On the winged helix DNA-binding domain-containing protein from Actinomycetes, the surface covered by this nanobody combines a loop near the N-terminus, bearing leucine, proline and isoleucine, with a helix face where small alanine side chains leave the backbone accessible. Charged residues lie around these two patches.

Target sequence: MTDDLDPIIHPANRLRICALLAAGTTLELAVVKEHSGLSASALSKQVAALVDAGYVDQQRSRTDSRRMWLSLTREGKTAYRRHVAALRAILAEAEARPSETGR

Starting nanobody: QGQLVESGGGLVQPGGSLRLSCADAGDTSGNYIMAWYRQAPGKERELVARITNTGYTQYADFVKGRFTISRDNAKSTLYLQMNSLKPEDTAMYYCARKDYKFNGDTRTYWGQGTRVTVSA

Predicted structure:
């Protein structure tokens, strides 16, 4: 039900970051920035919020400290899947109504 | 209007132990994290450890296994067990709670702090 929505993941920018990381196992921060469309400062803020929540691990490269790698934690994967399922339930209810045009 | 109230600080010799407590009377609905921060005189406040409402923990590198963060949900109390204390651990220790809102806002609440002094 909609009460399974996760306020940590729900904001659009954090949802996009989680979706990117769910598709891969580990991504470099530069790749996440490129695909998210966020400025560096905005991305850093959103990643920090996800790390603080225990949903994302970040790991600095041992050979180049400017490079950062991101992945979902086990907790983050579980929370993301639960959140997506809740979103799908909402959309399925809306799509059952007549005359809506999908994309 | 929950308040965070720390206790358990004090004076201890190097190698000693202290257990810090933080009473949290705040709203338990929603998603939040709790954390311990510390601030030594003339230094910036720094993270010591954090724990989520589901029990996931993270520690600053300087902890090196010496401290353990935990939460007793029945007592609404956060703990920091500090072992093998060193003089560089001397600081004011603060409890913090960070709440997450659906609109993307985060809010951090701080306690007043408890002093830890480690000296011979």
């Amino acid at each position: 039900m909609t009460d399974d929505l996760d306020p940590i993941i729900h904001p659009a920018n954090r949802l996009r970051i989680c979706a990117l990381l769910a598709a891969g196992t580990t991504l470099e921060l530069a790749v996440v920035k490129e695909h998210s469309g966020l400025s560096a400062s905005a991305l850093s803020k959103q990643v920090a919020a996800l790390v603080d929540a225990g949903y994302v691990d970040q790991q600095r490269s041992r050979t180049d400290s400017r490079r950062m790698w991101l992945s979902l934690t086990r907790e983050g994967k579980t929370a993301y899947r639960r959140h997506v399922a809740a979103l799908r339930a909402i959309l399925a209810e809306a799509e059952a109504r007549p005359s809506e045009t999908g994309r | 209007q929950g308040q965070l109230v720390e206790s358990g600080g004090g004076l201890v010799q190097p190698g000693g132990s202290l257990r810090l407590s933080c009473a949290d009377a705040g709203d338990t609905s929603g998603n939040y994290i709790m954390a311990w921060y510390r601030q030594a005189p003339g230094k910036e406040r720094e993270l010591v450890a954090r724990i989520t409402n589901t029990g996931y923990t993270q520690y600053a590198d300087f902890v090196k296994g010496r401290f353990t963060i935990s939460r007793d949900n029945a007592k609404s109390t956060l703990y920091l067990q500090m072992n093998s204390l060193k003089p560089e651990d001397t600081a004011m220790y603060y409890c913090a709670r960070k709440d997450y809102k659906f609109n993307g806002d985060t809010r951090t609440y701080w306690g007043q702090g408890t002093r830890v002094t480690v000296s011979a």

All structures and binding effects described here are computational predictions, and none comes from experiment. Residues are numbered sequentially along each chain, without an antibody numbering scheme.

At the start, the nanobody's CDR3 lays Phe102 on the target's N-terminal loop and Tyr100 against target Ile8 and Ala49. Binder Arg50 and Lys98 form salt bridges with target Asp52. Each mutant is built from, and compared with, the best design so far, called the baseline.

The first mutation, Ile33Val, shortens a CDR1 side chain that rests on target Ala53. The predicted effect is large and positive, and this mutant becomes the baseline. Valine keeps the contact while other binder residues gain new ones: Arg50 with target Gly54, Lys98 by packing on target Asp52, and Tyr100 through a hydrogen bond to the backbone of target Ala53. Removing one methyl group probably lets the nanobody settle closer to the helix.

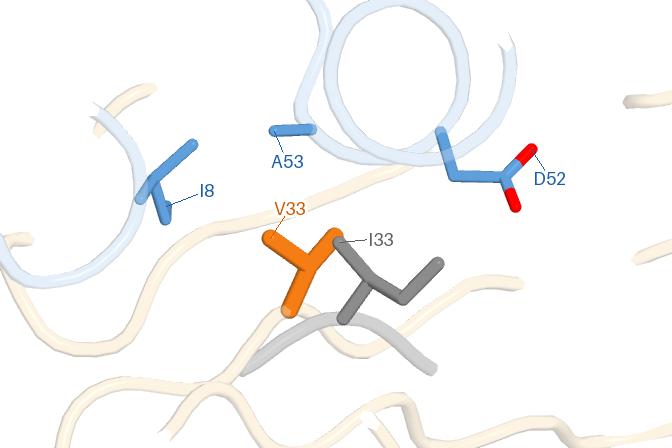
Ile33Val, with the old side chain in gray, the new one in orange, and target Ile8, Asp52 and Ala53 in blue. These views use one predicted model apiece and draw its polar contacts as dashes; a bond that most other predictions lack is treated as absent in the text.

Tyr100Phe with Phe102Tyr moves a hydroxyl from one CDR3 ring to the other. Tyr100 lies against target Ile8, Ala49 and Ala53 and hydrogen bonds to the backbone of both alanines, while Phe102 covers target Leu5, Asp6, Pro7 and His10. Predicted affinity is much lower, so the baseline stays. The mutant cannot be placed reliably on the target. Lost backbone hydrogen bonds are a plausible cause, but either mutation could contribute.

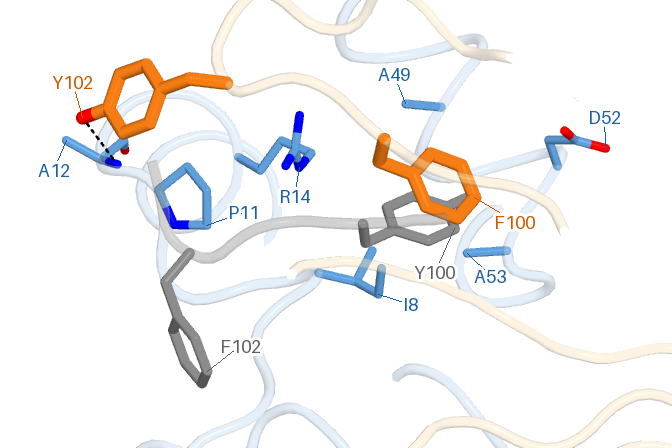
Tyr100Phe and Phe102Tyr near target Ile8, Pro11, Arg14, Ala49 and Ala53.

Pairing Tyr100Phe with Phe102Ile removes the same helix-binding hydroxyl and replaces the ring on the target's loop with a branched aliphatic group. Predicted binding is greatly reduced, and the pair is dropped. No dependable bound arrangement emerges. Both patches may have lost complementarity, and the two effects cannot be separated.

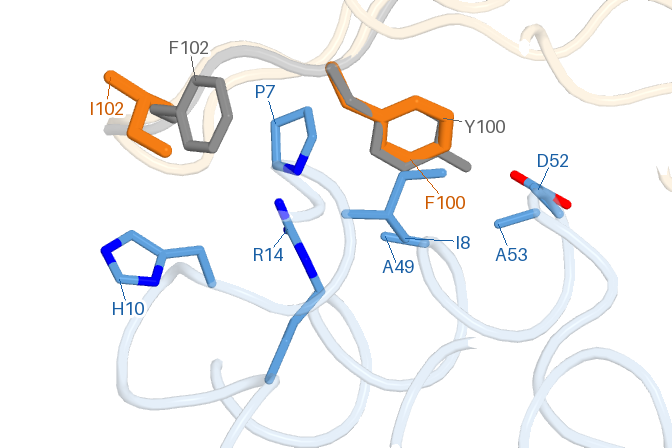
Tyr100Phe and Phe102Ile near target Pro7, Ile8, His10, Ala49 and Ala53.

Tyr100Met alters only the residue that spans target Ile8 and the helix alanines. It is expected to reduce affinity sharply, and tyrosine is retained. The complex again has no well-defined geometry. Methionine is hydrophobic but has neither a rigid ring nor a hydroxyl, which suggests that this site needs flat packing, a hydrogen bond to the backbone, or both.

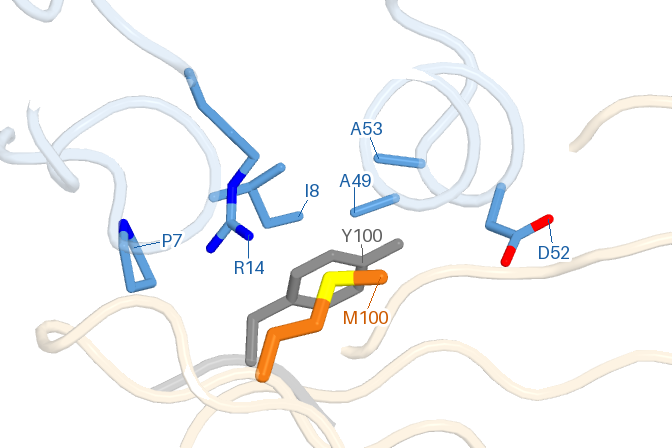
Tyr100Met beside target Ile8, Ala49, Asp52 and Ala53.

In CDR2, Thr54Arg and Tyr56Ser replace a threonine with no lasting target contact and a tyrosine that leans on target Glu75. Predicted affinity is higher, and both mutations enter the baseline. Ser56 hydrogen bonds to Glu75, Arg54 lies near target Arg82, and binder Tyr100 now also reaches target Pro7. A small hydroxyl-bearing residue may suit the carboxylate better than a bulky ring, whereas neighbouring arginines would ordinarily repel. Still, neither mutation can be credited alone from this comparison.

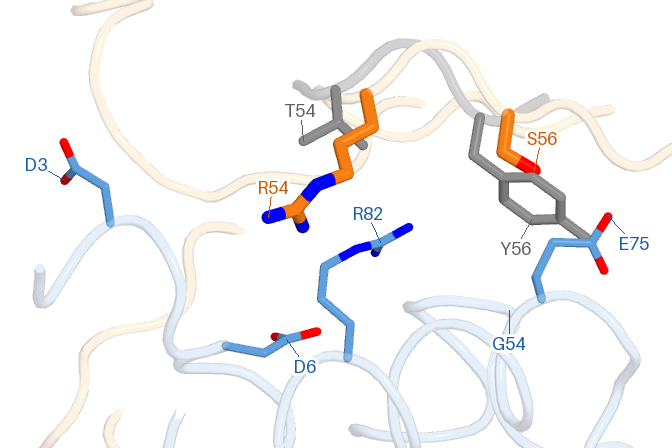
Tyr56Ser and Thr54Arg with target Asp3, Asp6, Glu75 and Arg82.

Thr57Arg changes a CDR2 residue that only grazes target Glu75, and the accompanying Phe102Met replaces the ring on the target's N-terminal loop. Predicted binding is essentially unchanged, and neither is adopted. Arg57 remains peripheral, while Met102 holds target Leu5, Pro7 and His10 but loses Asp6. Flexible methionine may mould itself to much of the surface the ring covered, although compensation between the mutations is possible.

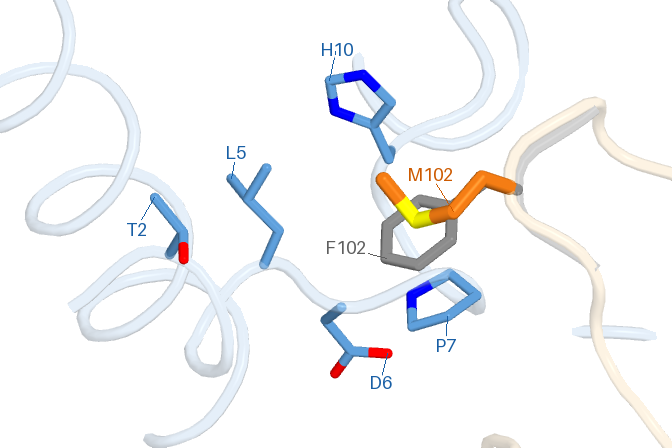
Phe102Met against target Leu5, Asp6, Pro7 and His10.

Phe102Leu, on its own, puts a branched side chain where the ring meets target Leu5, Asp6, Pro7 and His10. The predicted effect is strongly negative, and phenylalanine stays. Leucine touches the same residues as methionine did, but binder Gln58, over in CDR2, loses its hold on target Gly54 and Glu75. The shorter, forked shape may seat the whole nanobody differently, so hydrophobicity alone seems insufficient here.

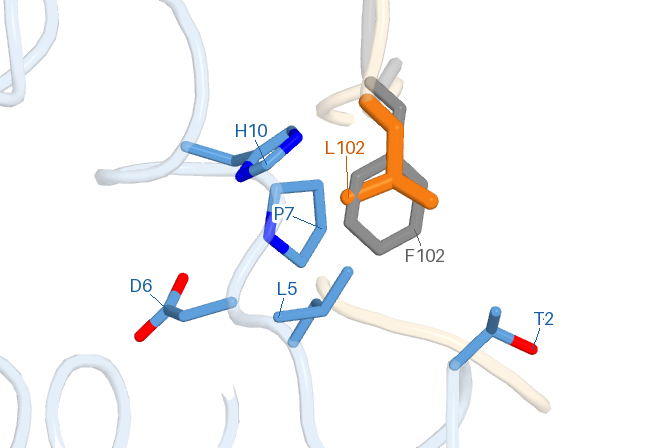
Phe102Leu against target Leu5, Asp6, Pro7 and His10.

Thr106Ser takes a methyl group from a CDR3 residue in only marginal contact with target Arg14 and Ala49. Predicted affinity is far lower, and the mutant is set aside. It has no reliable docked position, a result that such faint contacts do not explain. One possibility is that the beta-branched threonine helps hold CDR3 in shape.

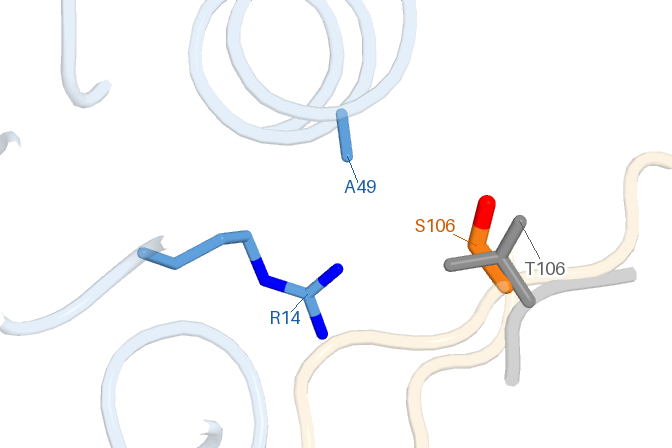
Thr106Ser, with the mutant laid onto the earlier design's pose, near target Arg14 and Ala49.

Ser56Thr adds a methyl group to the binder serine that hydrogen bonds to target Glu75. The predicted effect is about neutral, so serine remains. Threonine packs against the glutamate without making the hydrogen bond, and the two kinds of contact appear to be of similar value.

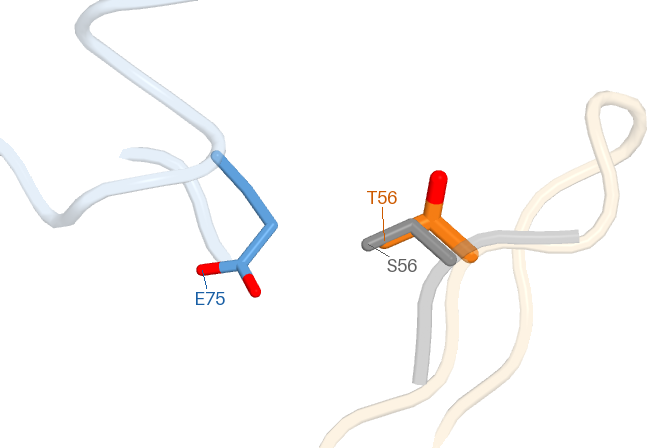
Ser56Thr beside target Glu75.

Lys101Tyr is combined with Phe102Leu in CDR3. The lysine merely brushes target Pro7, Pro11 and Arg14, while the phenylalanine sits on the target's loop. Predicted binding is reduced, and the baseline holds. Tyr101 is as peripheral as the lysine was, and Leu102 again misses target Asp6. The penalty is milder than with leucine alone, so Tyr101 may compensate in part, though its contacts do not show how.

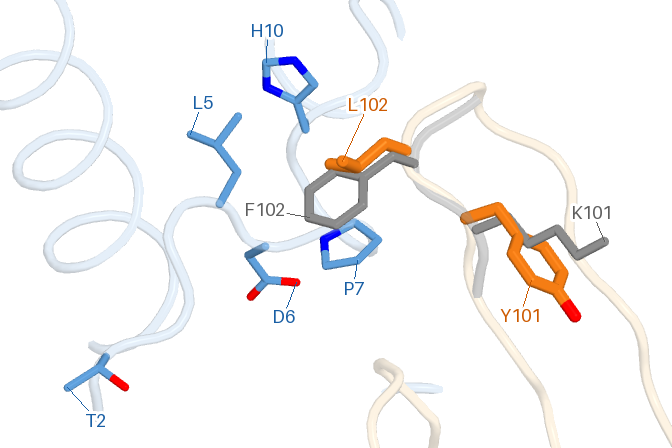
Phe102Leu and Lys101Tyr with target Leu5, Asp6, Pro7 and His10.

As a single mutation, Phe102Tyr adds a hydroxyl to the ring lying on target Leu5, Asp6, Pro7 and His10. This is expected to reduce affinity and is not kept. The nanobody shifts, bringing Tyr102 onto target Pro11, with a backbone hydrogen bond to target Gln46. Binder Val33 leaves target Ala53, and binder Arg50 trades target Val51 and Gly54 for the backbone of that alanine. Binder Asn53 and Arg54 pick up target Pro7 and Asp4, respectively. The original site apparently accommodates a longer, polar-tipped ring poorly.

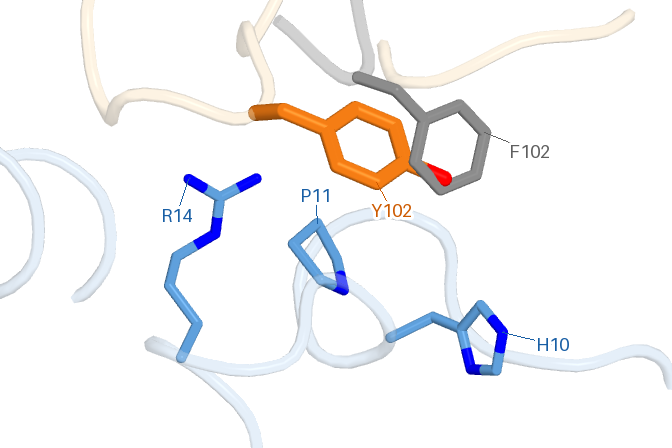
Phe102Tyr, with the old binder laid onto the new pose, near target His10, Pro11 and Arg14.

Arg54Gly removes the binder side chain that sits near the similarly charged target Arg82. Predicted affinity is lower, so arginine is kept. The glycine makes no persistent contact, and binder Gln58 loses its interactions with target Gly54 and Glu75. Any relief of repulsion seems outweighed, perhaps because the long side chain helps position CDR2 or because glycine loosens that loop.

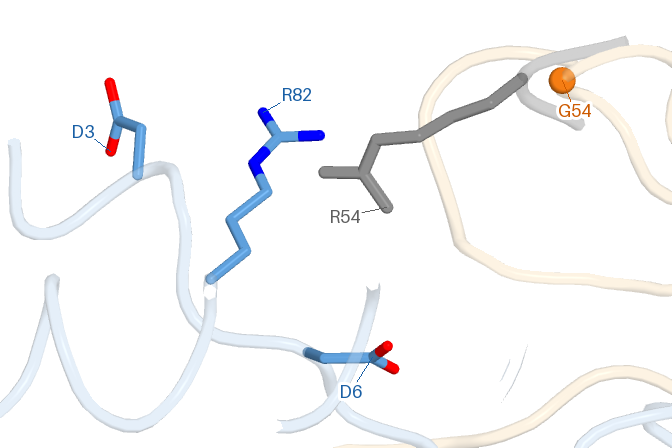
Arg54Gly near target Asp3, Asp6 and Arg82.

In CDR1, Asn31Tyr enlarges a residue that touches target Pro7. Predicted binding is improved, and the mutation joins the baseline. Tyr31 stays on the proline and adds a hydrogen bond to the backbone of target Leu5. Elsewhere, binder Arg50 gains packing on target Asp52, and binder Tyr100 gives up Pro7. Aromatic rings pair well with proline, and tyrosine's length probably brings a backbone group within reach.

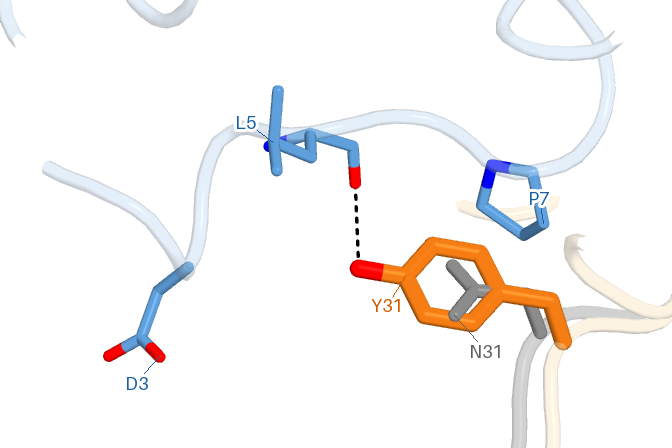
Asn31Tyr beside target Asp3, Leu5 and Pro7.

Gln58Asn shortens the CDR2 side chain that lies against target Gly54 and hydrogen bonds to its backbone. The predicted effect is negative, and glutamine stays. Asn58 loses those interactions and only skims target Glu75. Since the amide is the same, the likely cause is the reach lost with one methylene group.

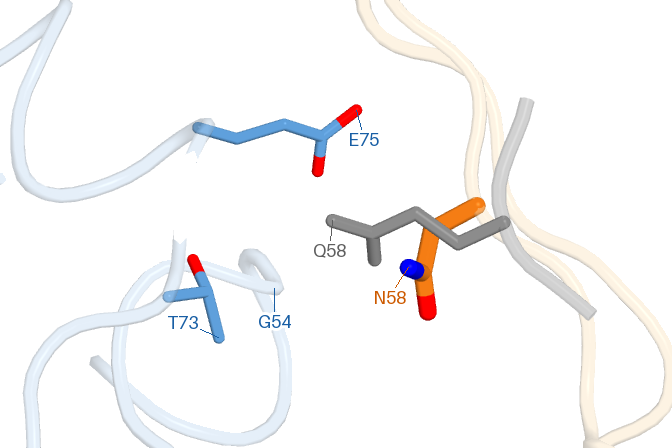
Gln58Asn near target Gly54, Thr73 and Glu75.

Arg54Ser together with Gln58Asn changes both the binder arginine, which now packs against target Arg82, and the glutamine on target Gly54. The pair is expected to reduce affinity and is not carried forward. Ser54 finds no stable partner, Asn58 hardly reaches target Glu75, and binder Tyr100 loses its packing on target Ala53. Gln58Asn is unfavorable by itself, so the serine's share is uncertain.

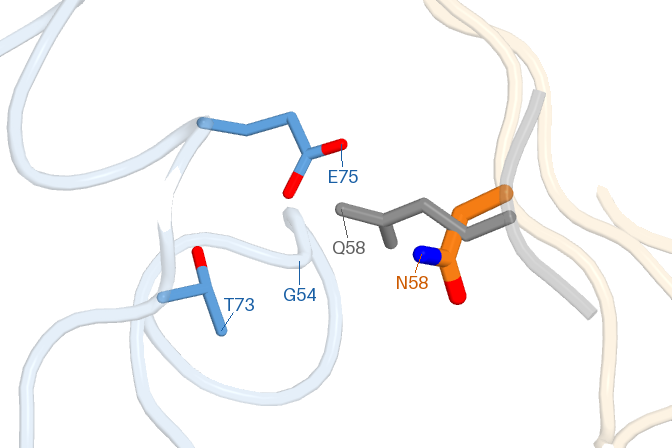
Gln58Asn in the double mutant, with target Gly54, Thr73 and Glu75.

Thr52Tyr enlarges a CDR2 residue that both packs against and hydrogen bonds to target Glu75, while Phe102Thr shrinks the side chain on the target's loop. Predicted affinity is much lower, leaving the baseline in place. The model gives no trustworthy arrangement of the complex. Crowding near Glu75, lost nonpolar contact with the loop, or both could be responsible.

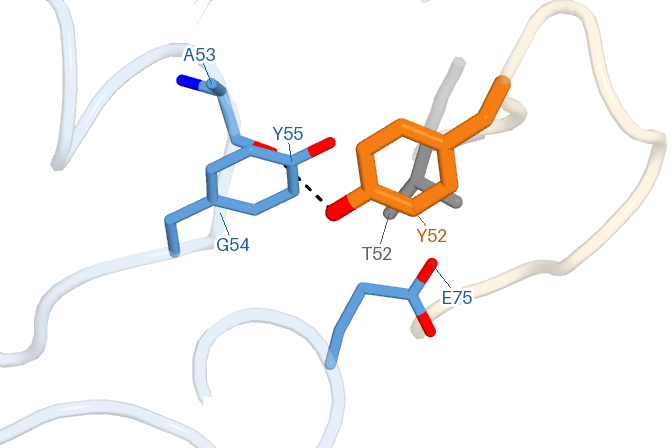
Thr52Tyr near target Ala53, Gly54, Tyr55 and Glu75.

Lys98Asp reverses the charge of a CDR3 residue that lies along target Ala49 and Asp52 and forms a salt bridge with the latter. Predicted binding is reduced, and lysine is retained. Asp98 places a carboxylate near that of target Asp52. Binder Tyr31 gains contact with target Ile8, and binder Tyr100 with target Pro7, but these apparently cannot offset the exchange of attraction for repulsion.

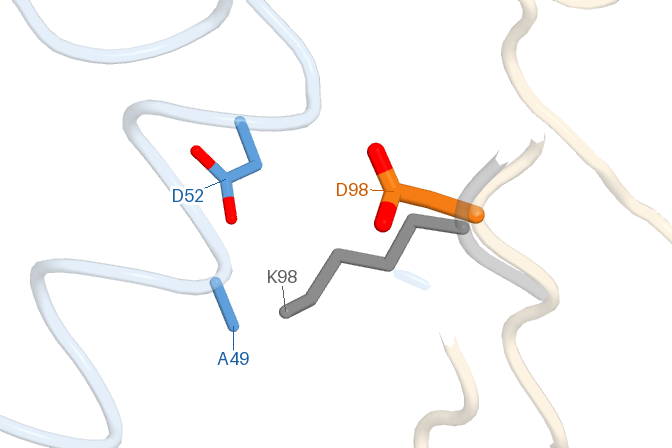
Lys98Asp beside target Ala49 and Asp52.

The best design of the series carries Asn31Tyr, Ile33Val, Thr54Arg and Tyr56Ser, and its predicted affinity is much higher than that of the starting nanobody.

Final sequence: QGQLVESGGGLVQPGGSLRLSCADAGDTSGYYVMAWYRQAPGKERELVARITNRGSTQYADFVKGRFTISRDNAKSTLYLQMNSLKPEDTAMYYCARKDYKFNGDTRTYWGQGTRVTVSA

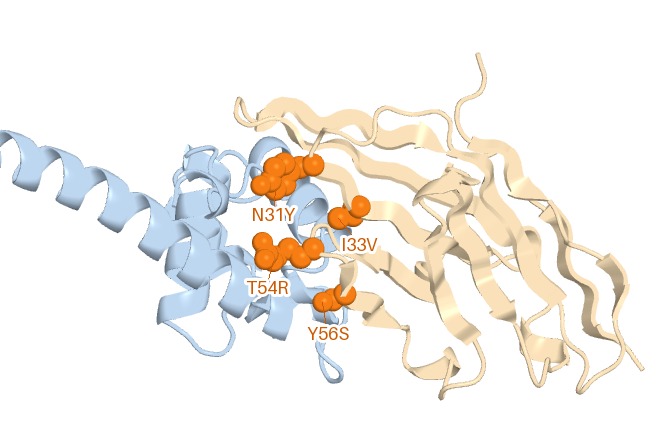
The whole final complex, with the target in pale blue, the binder in pale orange and the side chains that differ from the start as orange spheres.

For this target, the predictions favor aromatic side chains on the N-terminal loop and the adjoining helix. Tyrosine suits binder positions 31 and 100, where it can both pack and hydrogen bond to the target's backbone. Position 102 prefers the plain ring of phenylalanine, with methionine apparently tolerated in the one pairing examined. A compact valine at 33 fits against target Ala53, and a positive side chain at 98 complements target Asp52, which binder Arg50 also engages. In CDR2, the favored residues are small and hydroxyl-bearing at 52 and 56, facing target Glu75, with glutamine at 58 to reach the backbone of target Gly54 and arginine at 54 despite the nearby positive charge.

The predictions disfavor extra bulk at binder position 33, methionine at 100, leucine or tyrosine at 102, a negative charge at 98, glycine at 54 and a shorter amide at 58. They also favor keeping binder Thr106, where even a conservative change is costly although the residue scarcely meets the target.